Designing a nanobody against a putative snRNP Sm-like protein

A leucine on a helix of this putative snRNP Sm-like protein, the target, meets four side chains of the starting binder, a nanobody. A neighbouring strand and its adjoining loop supply much of the remaining site. All structures and binding outcomes here are computer predictions, not measurements.

Target sequence: MADEISTLMTNSKDKVVLLRLRNNKTIQGTLKDFDIHMNLTLENAEDISEENKKQLGKVLLRGDNILAISLPDEESN

Starting nanobody: QVQLVESGGGLVQAGGSLRLSCAASGRTDGILIVGWFRQAPGKERDIVAAISWEFGSTYYADSVKGRFTISRDNAKNTVYLQMNSLKPEDTAVYYCNALYWDPDTRRYETSWGQGTQVTVSS

This is the structural model for those sequences.
Amino acid sequence: MADEISTLMTNSKDKVVLLRLRNNKTIQGTLKDFDIHMNLTLENAEDISEENKKQLGKVLLRGDNILAISLPDEESN
Amino acid sequence: QVQLVESGGGLVQAGGSLRLSCAASGRTDGILIVGWFRQAPGKERDIVAAISWEFGSTYYADSVKGRFTISRDNAKNTVYLQMNSLKPEDTAVYYCNALYWDPDTRRYETSWGQGTQVTVSS
Repeated sequence: MADEISTLMTNSKDKVVLLRLRNNKTIQGTLKDFDIHMNLTLENAEDISEENKKQLGKVLLRGDNILAISLPDEESN
Repeated sequence: QVQLVESGGGLVQAGGSLRLSCAASGRTDGILIVGWFRQAPGKERDIVAAISWEFGSTYYADSVKGRFTISRDNAKNTVYLQMNSLKPEDTAVYYCNALYWDPDTRRYETSWGQGTQVTVSS
């Protein structure tokens, strides 16, 4: 199967990703697992939508709530 | 639901440059990621580079880091691959791919372009 999700998400495992959700929240966390429906498990997750960040810990995000996802940048600090 | 059209391939001498374009049309508001892949004769299709549609963050395969740059023009719904310092080993058919959400099926879908040939001669 030419599954582009699998290649990119595997390369993102154990790295910090940024997500924007359909409820307009922005979540940051370490990607630990994924599936073909873009259901994601994050660790050390934070809701960073507002200045007062909320710690969420370990979360499962449903794929149908995701509007955008970042790719980990090789040149990041 | 998303259509992709590649352009910009051709024949170029080693050390030269080409810029590939991938124009997206249709339901582009659901696009998450656009990537460039390539397939050389007798080889599997490999990822080259990818860009997050909204965030603009990028990924590069080790073999192209420092030589290729992926970018997006928001106004044109187009993703580019600038290929510099081309080598004969870069010879392949280059494919654009989009990962997108389809609200009608409520699934993530992928679309491929038809591919554009890049040939790098010595």

Numbering is sequential along each chain, with no antibody scheme. Each trial edits the incumbent, the best design so far, and is compared with it.

1. What does R106->S do in CDR3, where the arginine only grazes the target's D64? Predicted binding is about the same, and the starting design stays. The serine makes no lasting contact, suggesting that the arginine contributes little despite the nearby opposite charge.

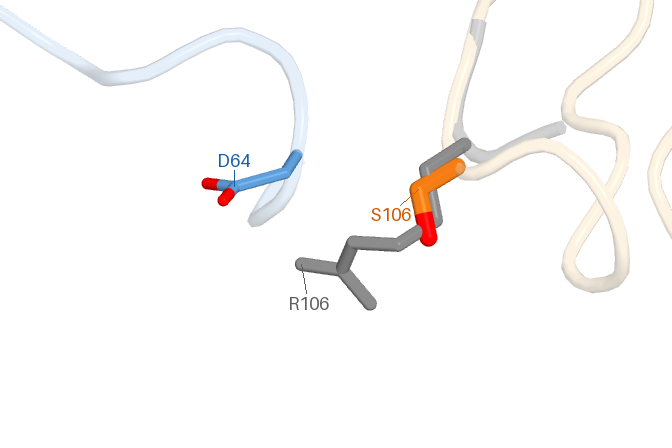
R106->S beside target D64, with the old side chain gray, the new one orange and target residues blue. These views use one predicted model apiece and draw its polar contacts as dashes; the text follows the consensus of the predictions, so the two can differ.

2. How do F55->M in CDR2 and L99->T in CDR3 fare, given that F55 rests on the target's L18, L19, A68, I69 and S70, and L99 on its I5? Predicted binding is weaker, and both edits are dropped. Methionine keeps those partners and adds R20, and threonine still reaches I5, but the binder's S52 and E54 stop packing against S70 and R20, respectively. Losing a flat ring or losing hydrophobic bulk could be responsible.

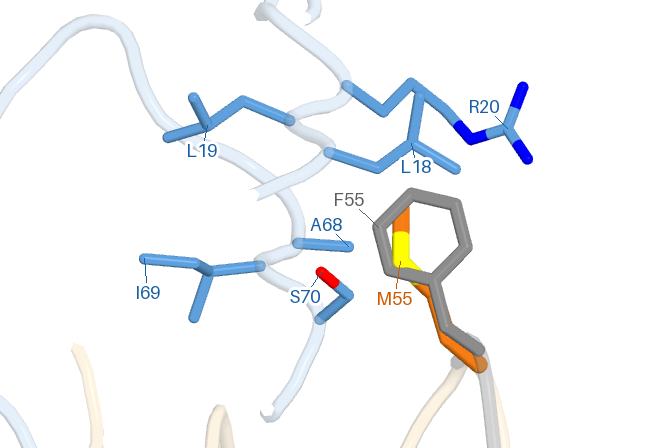
F55->M with target L18, L19, R20 and A68 to S70.

3. What follows from S52->N with F55->Y in CDR2, where S52 hydrogen-bonds to the target's I69 backbone and touches S70, and F55 covers the patch around L18? Predicted binding is far weaker, with no reliable pose, so the incumbent stands. Asparagine may be too large for a spot so close to the target's backbone, though this pair cannot assign blame.

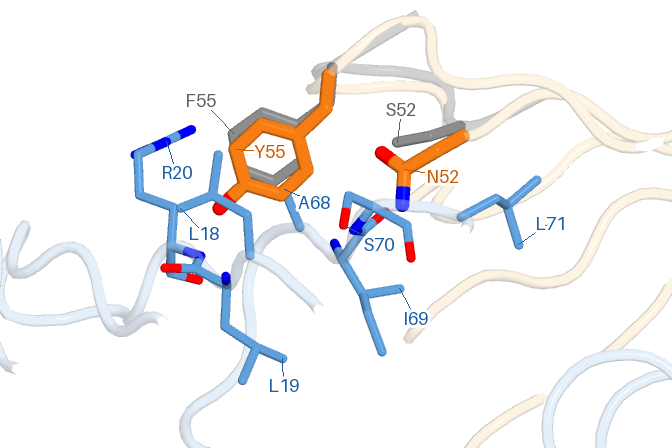
S52->N and F55->Y overlaid on the incumbent's pose, near target L18, R20, I69 and S70.

4. What about L99->F alone, at the CDR3 leucine that touches the target's I5? This gives stronger predicted binding and becomes the incumbent. Phenylalanine keeps I5 and also meets M38. A broad aromatic ring probably fits these two hydrophobic side chains more snugly than leucine does.

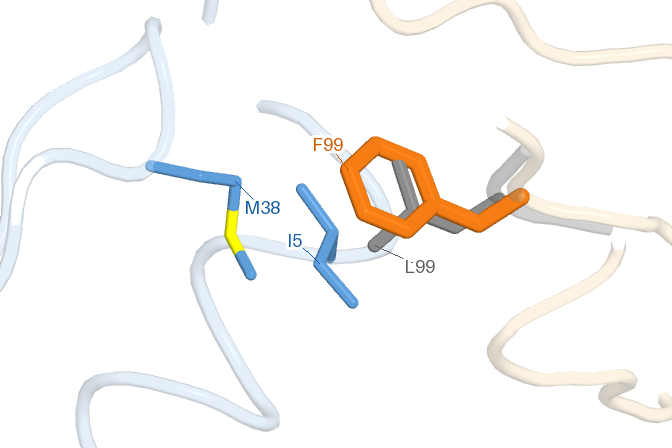
L99->F with target I5 and M38.

5. How does A50->I play out in CDR2, where alanine sits against the target's helix leucine, L8? Predicted binding becomes far weaker, no dependable pose emerges, and the edit is discarded. The binder's I33, I47 and Y59 already surround L8, so there is probably no room for a branched side chain, however hydrophobic.

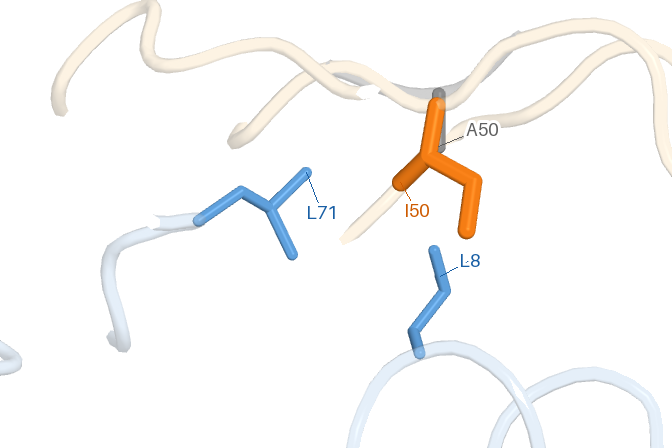
A50->I overlaid on the incumbent's pose, near target L8 and L71.

6. What comes of Y108->H with T110->N in CDR3? Y108 lies against the target's H37, M38 and G63 and hydrogen-bonds to the backbone of G63 and I66, while T110 has no stable partner. Predicted binding is stronger, and both edits join F99 in the incumbent. Histidine keeps only the packing on M38 and G63, and asparagine hydrogen-bonds to the target's M1 backbone. With several contacts lost, the gain has no clear explanation, and neither edit can take the credit alone.

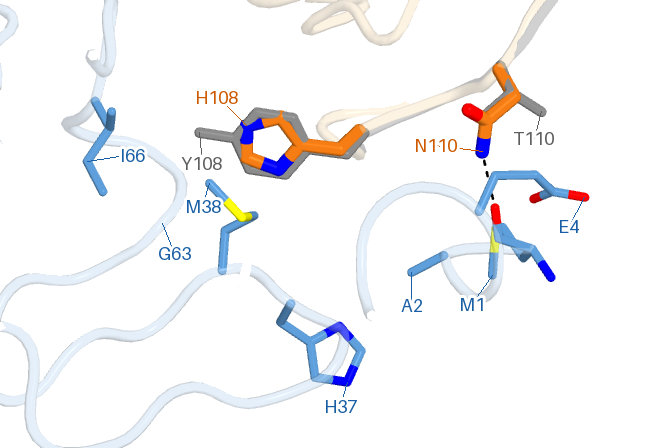
Y108->H and T110->N with target M1, H37, M38, G63 and I66.

7. What is the effect of Y59->P in CDR2, where tyrosine leans on the target's L8 and N11? The variant has weaker predicted binding and is set aside. Proline touches L71 instead, and the binder's I33 leaves I5 and L8 for L71, which S52 now meets too. Removing the ring seems to loosen the hold on the helix, and proline may also strain the binder's backbone.

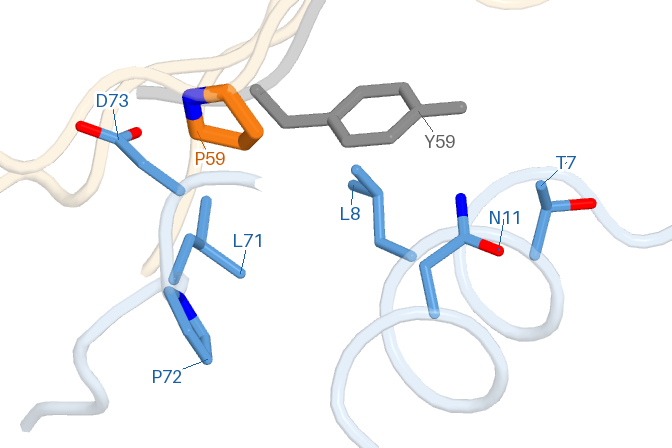
Y59->P with target L8, N11 and L71.

8. Where does F99->Y lead, adding a hydroxyl to the CDR3 ring that touches the target's I5 and M38? Predicted binding hardly changes, so F99 stays. Tyrosine has the same two partners, suggesting that the ring does the work and the hydroxyl is simply tolerated.

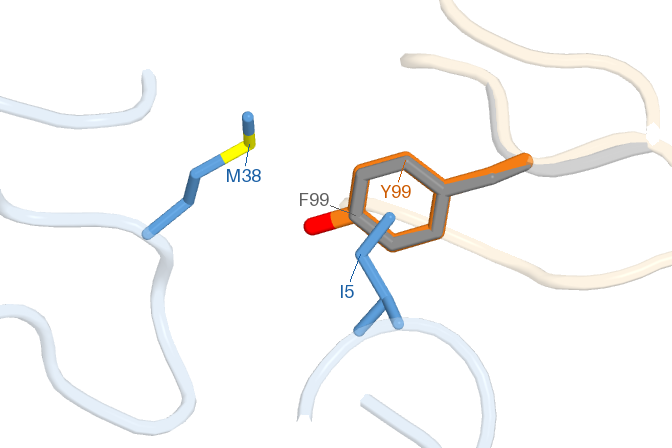
F99->Y with target I5 and M38.

9. What happens with S57->W in CDR2, whose serine touches the target's L71 and hydrogen-bonds to its backbone? Far weaker predicted binding results, without a trustworthy pose, and the serine is kept. Tryptophan cannot reproduce a short hydroxyl's hydrogen bond, and its bulk probably crowds the target's loop.

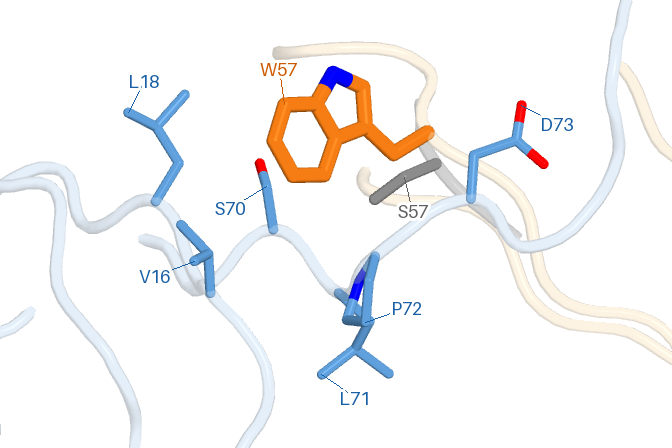
S57->W with target L18, S70, L71, P72 and D73.

10. How does the design take H108->L, at the CDR3 histidine resting on the target's M38 and G63? Predicted binding is far weaker, and histidine remains. The pose shifts: leucine contacts F34, I36 and M38, with a backbone-to-backbone hydrogen bond to I36. Meanwhile, the binder's L32 loses L67, and its I33 loses L8 and I69. A flat, polar ring may suit the original seat better than a greasy branch does.

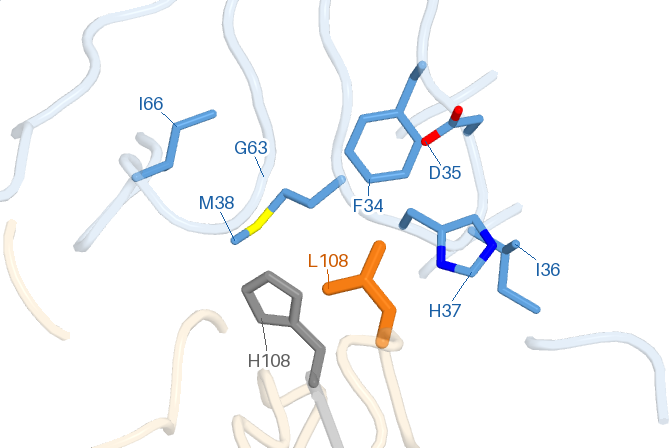
H108->L with target F34, I36, M38 and G63.

11. What does F55->D bring to CDR2, where the ring covers the target's L18, L19 and A68 to S70? No credible pose is found and predicted binding is far weaker, so F55 stays. Although the target's positive R20 is close, aspartate would remove the ring's packing and put a charge on a largely hydrophobic patch, a likely double cost.

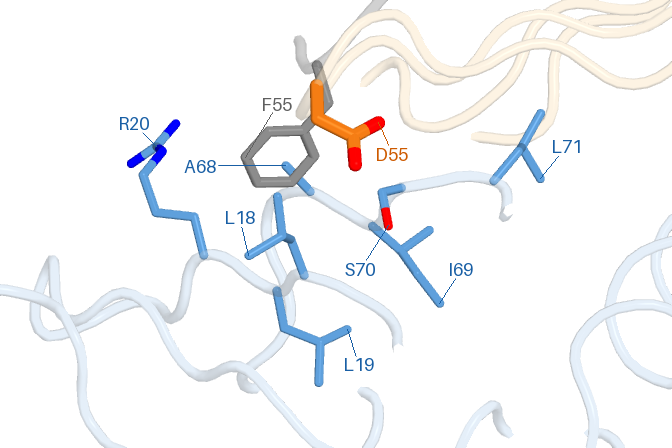
F55->D overlaid on the incumbent's pose, near target L18, L19, R20 and A68 to S70.

12. What about N110->H in CDR3, replacing the asparagine that hydrogen-bonds to the target's M1 backbone? Predicted binding holds level, and the incumbent is retained. Histidine gives up that bond and lies against E4. The bond to the start of the target chain therefore looks replaceable.

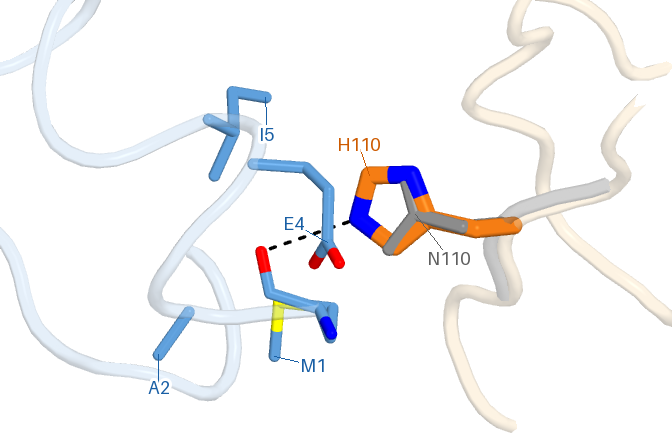
N110->H with target M1, A2, E4 and I5.

13. How do I33->L in CDR1 and F55->Y in CDR2 work out, when I33 spans the target's I5, L8 and I69 and F55 lies on the L18 patch? Predicted binding is essentially unchanged, and neither is adopted. Leucine touches I69 and L71, leaving the helix, while tyrosine loses L19 but hydrogen-bonds to the R20 backbone. Both keep their hydrophobic character, which may explain the tolerance. This makes S52->N the likelier culprit in trial 3.

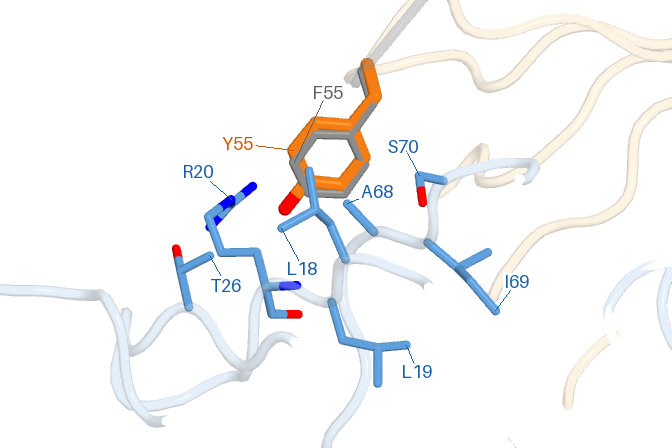
F55->Y with target L18, L19, R20 and A68 to S70.

14. What results from S57->G in CDR2 with F99->Y in CDR3, given that S57 bonds to the target's L71 backbone and F99 touches its I5 and M38? The pair leaves predicted binding much as it was and is not carried forward. Tyrosine keeps both partners, while glycine loses the bond and only brushes L71. Since F99->Y alone is neutral, smallness at 57 seems to matter more than the hydrogen bond.

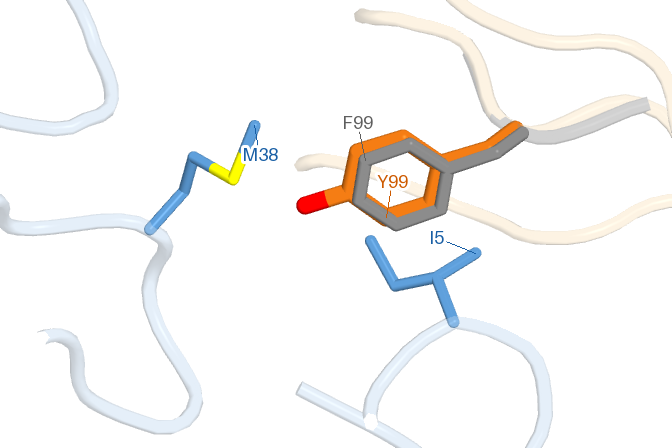
F99->Y, here combined with a second edit, beside target I5 and M38.

15. What is the outcome of I51->V in CDR2 with F99->L in CDR3, where I51 skims the target's L71 and F99 meets its I5 and M38? Predicted binding comes out weaker, so the incumbent holds. Valine still skims L71, and leucine here reaches both I5 and M38, so merely touching M38 is not enough. Together with trial 4, this points to the ring's fit, although the valine may contribute.

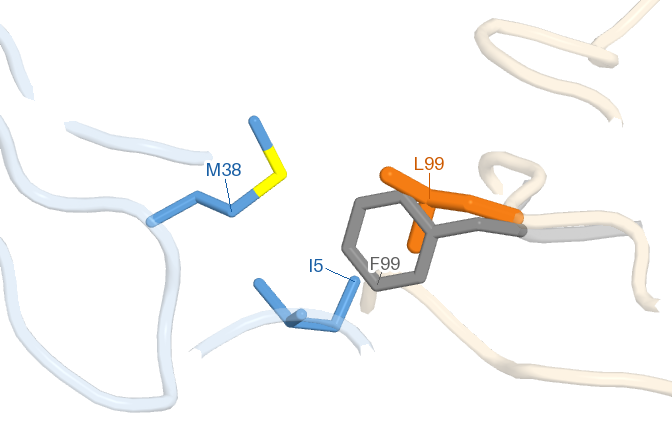
F99->L with target I5 and M38.

16. How do I33->R in CDR1 and F55->L in CDR2 fare, with I33 against the target's I5, L8 and I69 and F55 on the L18 patch? They give far weaker predicted binding and no convincing pose, and both are dropped. Arginine would bring a charge among hydrophobic side chains, a plausible cause, but the lost ring at 55 could share the blame.

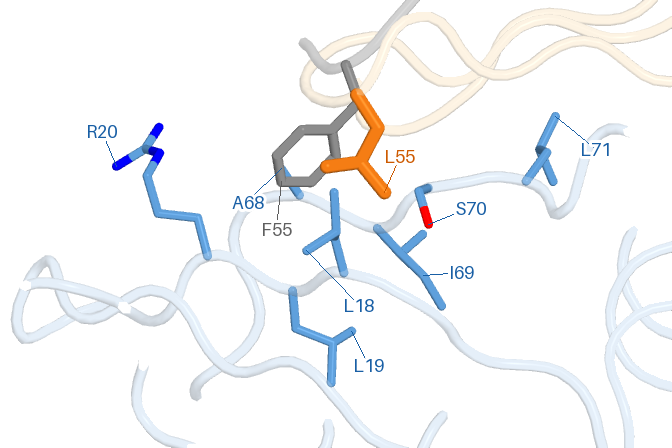
F55->L overlaid on the incumbent's pose, near target L18, L19, R20 and A68 to S70.

17. What do I51->L and S57->L do in CDR2, where I51 just reaches the target's L71 and S57 touches it and bonds to its backbone? Predicted binding is far weaker, with no settled pose, and neither edit is kept. Crowding at 57 would fit the tryptophan and glycine results, though I51->L is never tested alone.

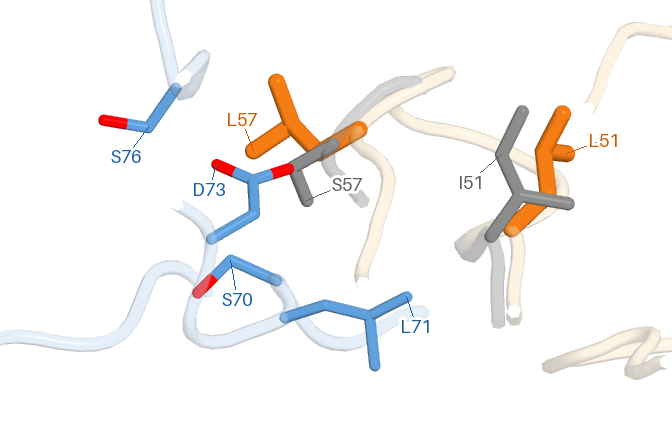
I51->L and S57->L with target S70, L71 and D73.

The best design overall comes from trial 6 and carries L99->F, Y108->H and T110->N. Its modelled interface is confident, and its predicted binding is far stronger than the starting design's.

Final nanobody: QVQLVESGGGLVQAGGSLRLSCAASGRTDGILIVGWFRQAPGKERDIVAAISWEFGSTYYADSVKGRFTISRDNAKNTVYLQMNSLKPEDTAVYYCNAFYWDPDTRRHENSWGQGTQVTVSS

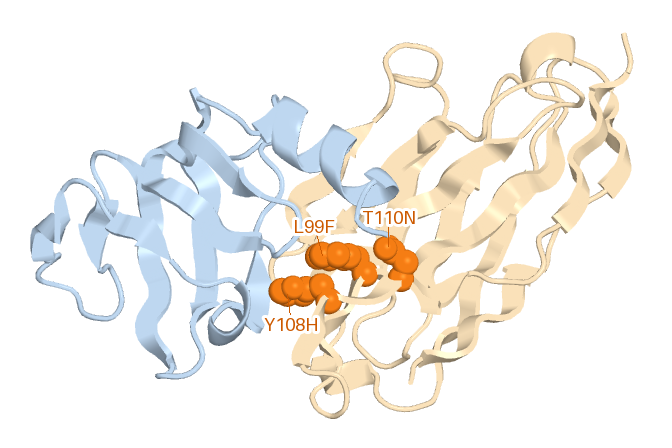
The final complex, with the target pale blue, the binder pale orange and the side chains that differ from the start as orange spheres.

What does this target want from a binder? Along its helix, the predictions favor hydrophobic cover: the binder's I33, I47, a small A50 and Y59 around L8, and an aromatic ring at 99, phenylalanine or tyrosine, across I5 and M38. Leucine appears acceptable at 33. Histidine at 108 sits on the target's M38 and G63, and 110 takes asparagine or histidine.

Along the target's strand and loop, they favor an aromatic ring at binder position 55, serine at 52, and serine or glycine at 57. The binder's E54 and K65 form salt bridges with the target's R20 and E74, and its F37 and W112 rest on E4, though no trial tests these four.

The predictions disfavor bulk at binder positions 50 and 57, aspartate at 55, proline at 59 and leucine at 108. On the evidence of paired edits only, asparagine at 52 and arginine at 33 are also best avoided.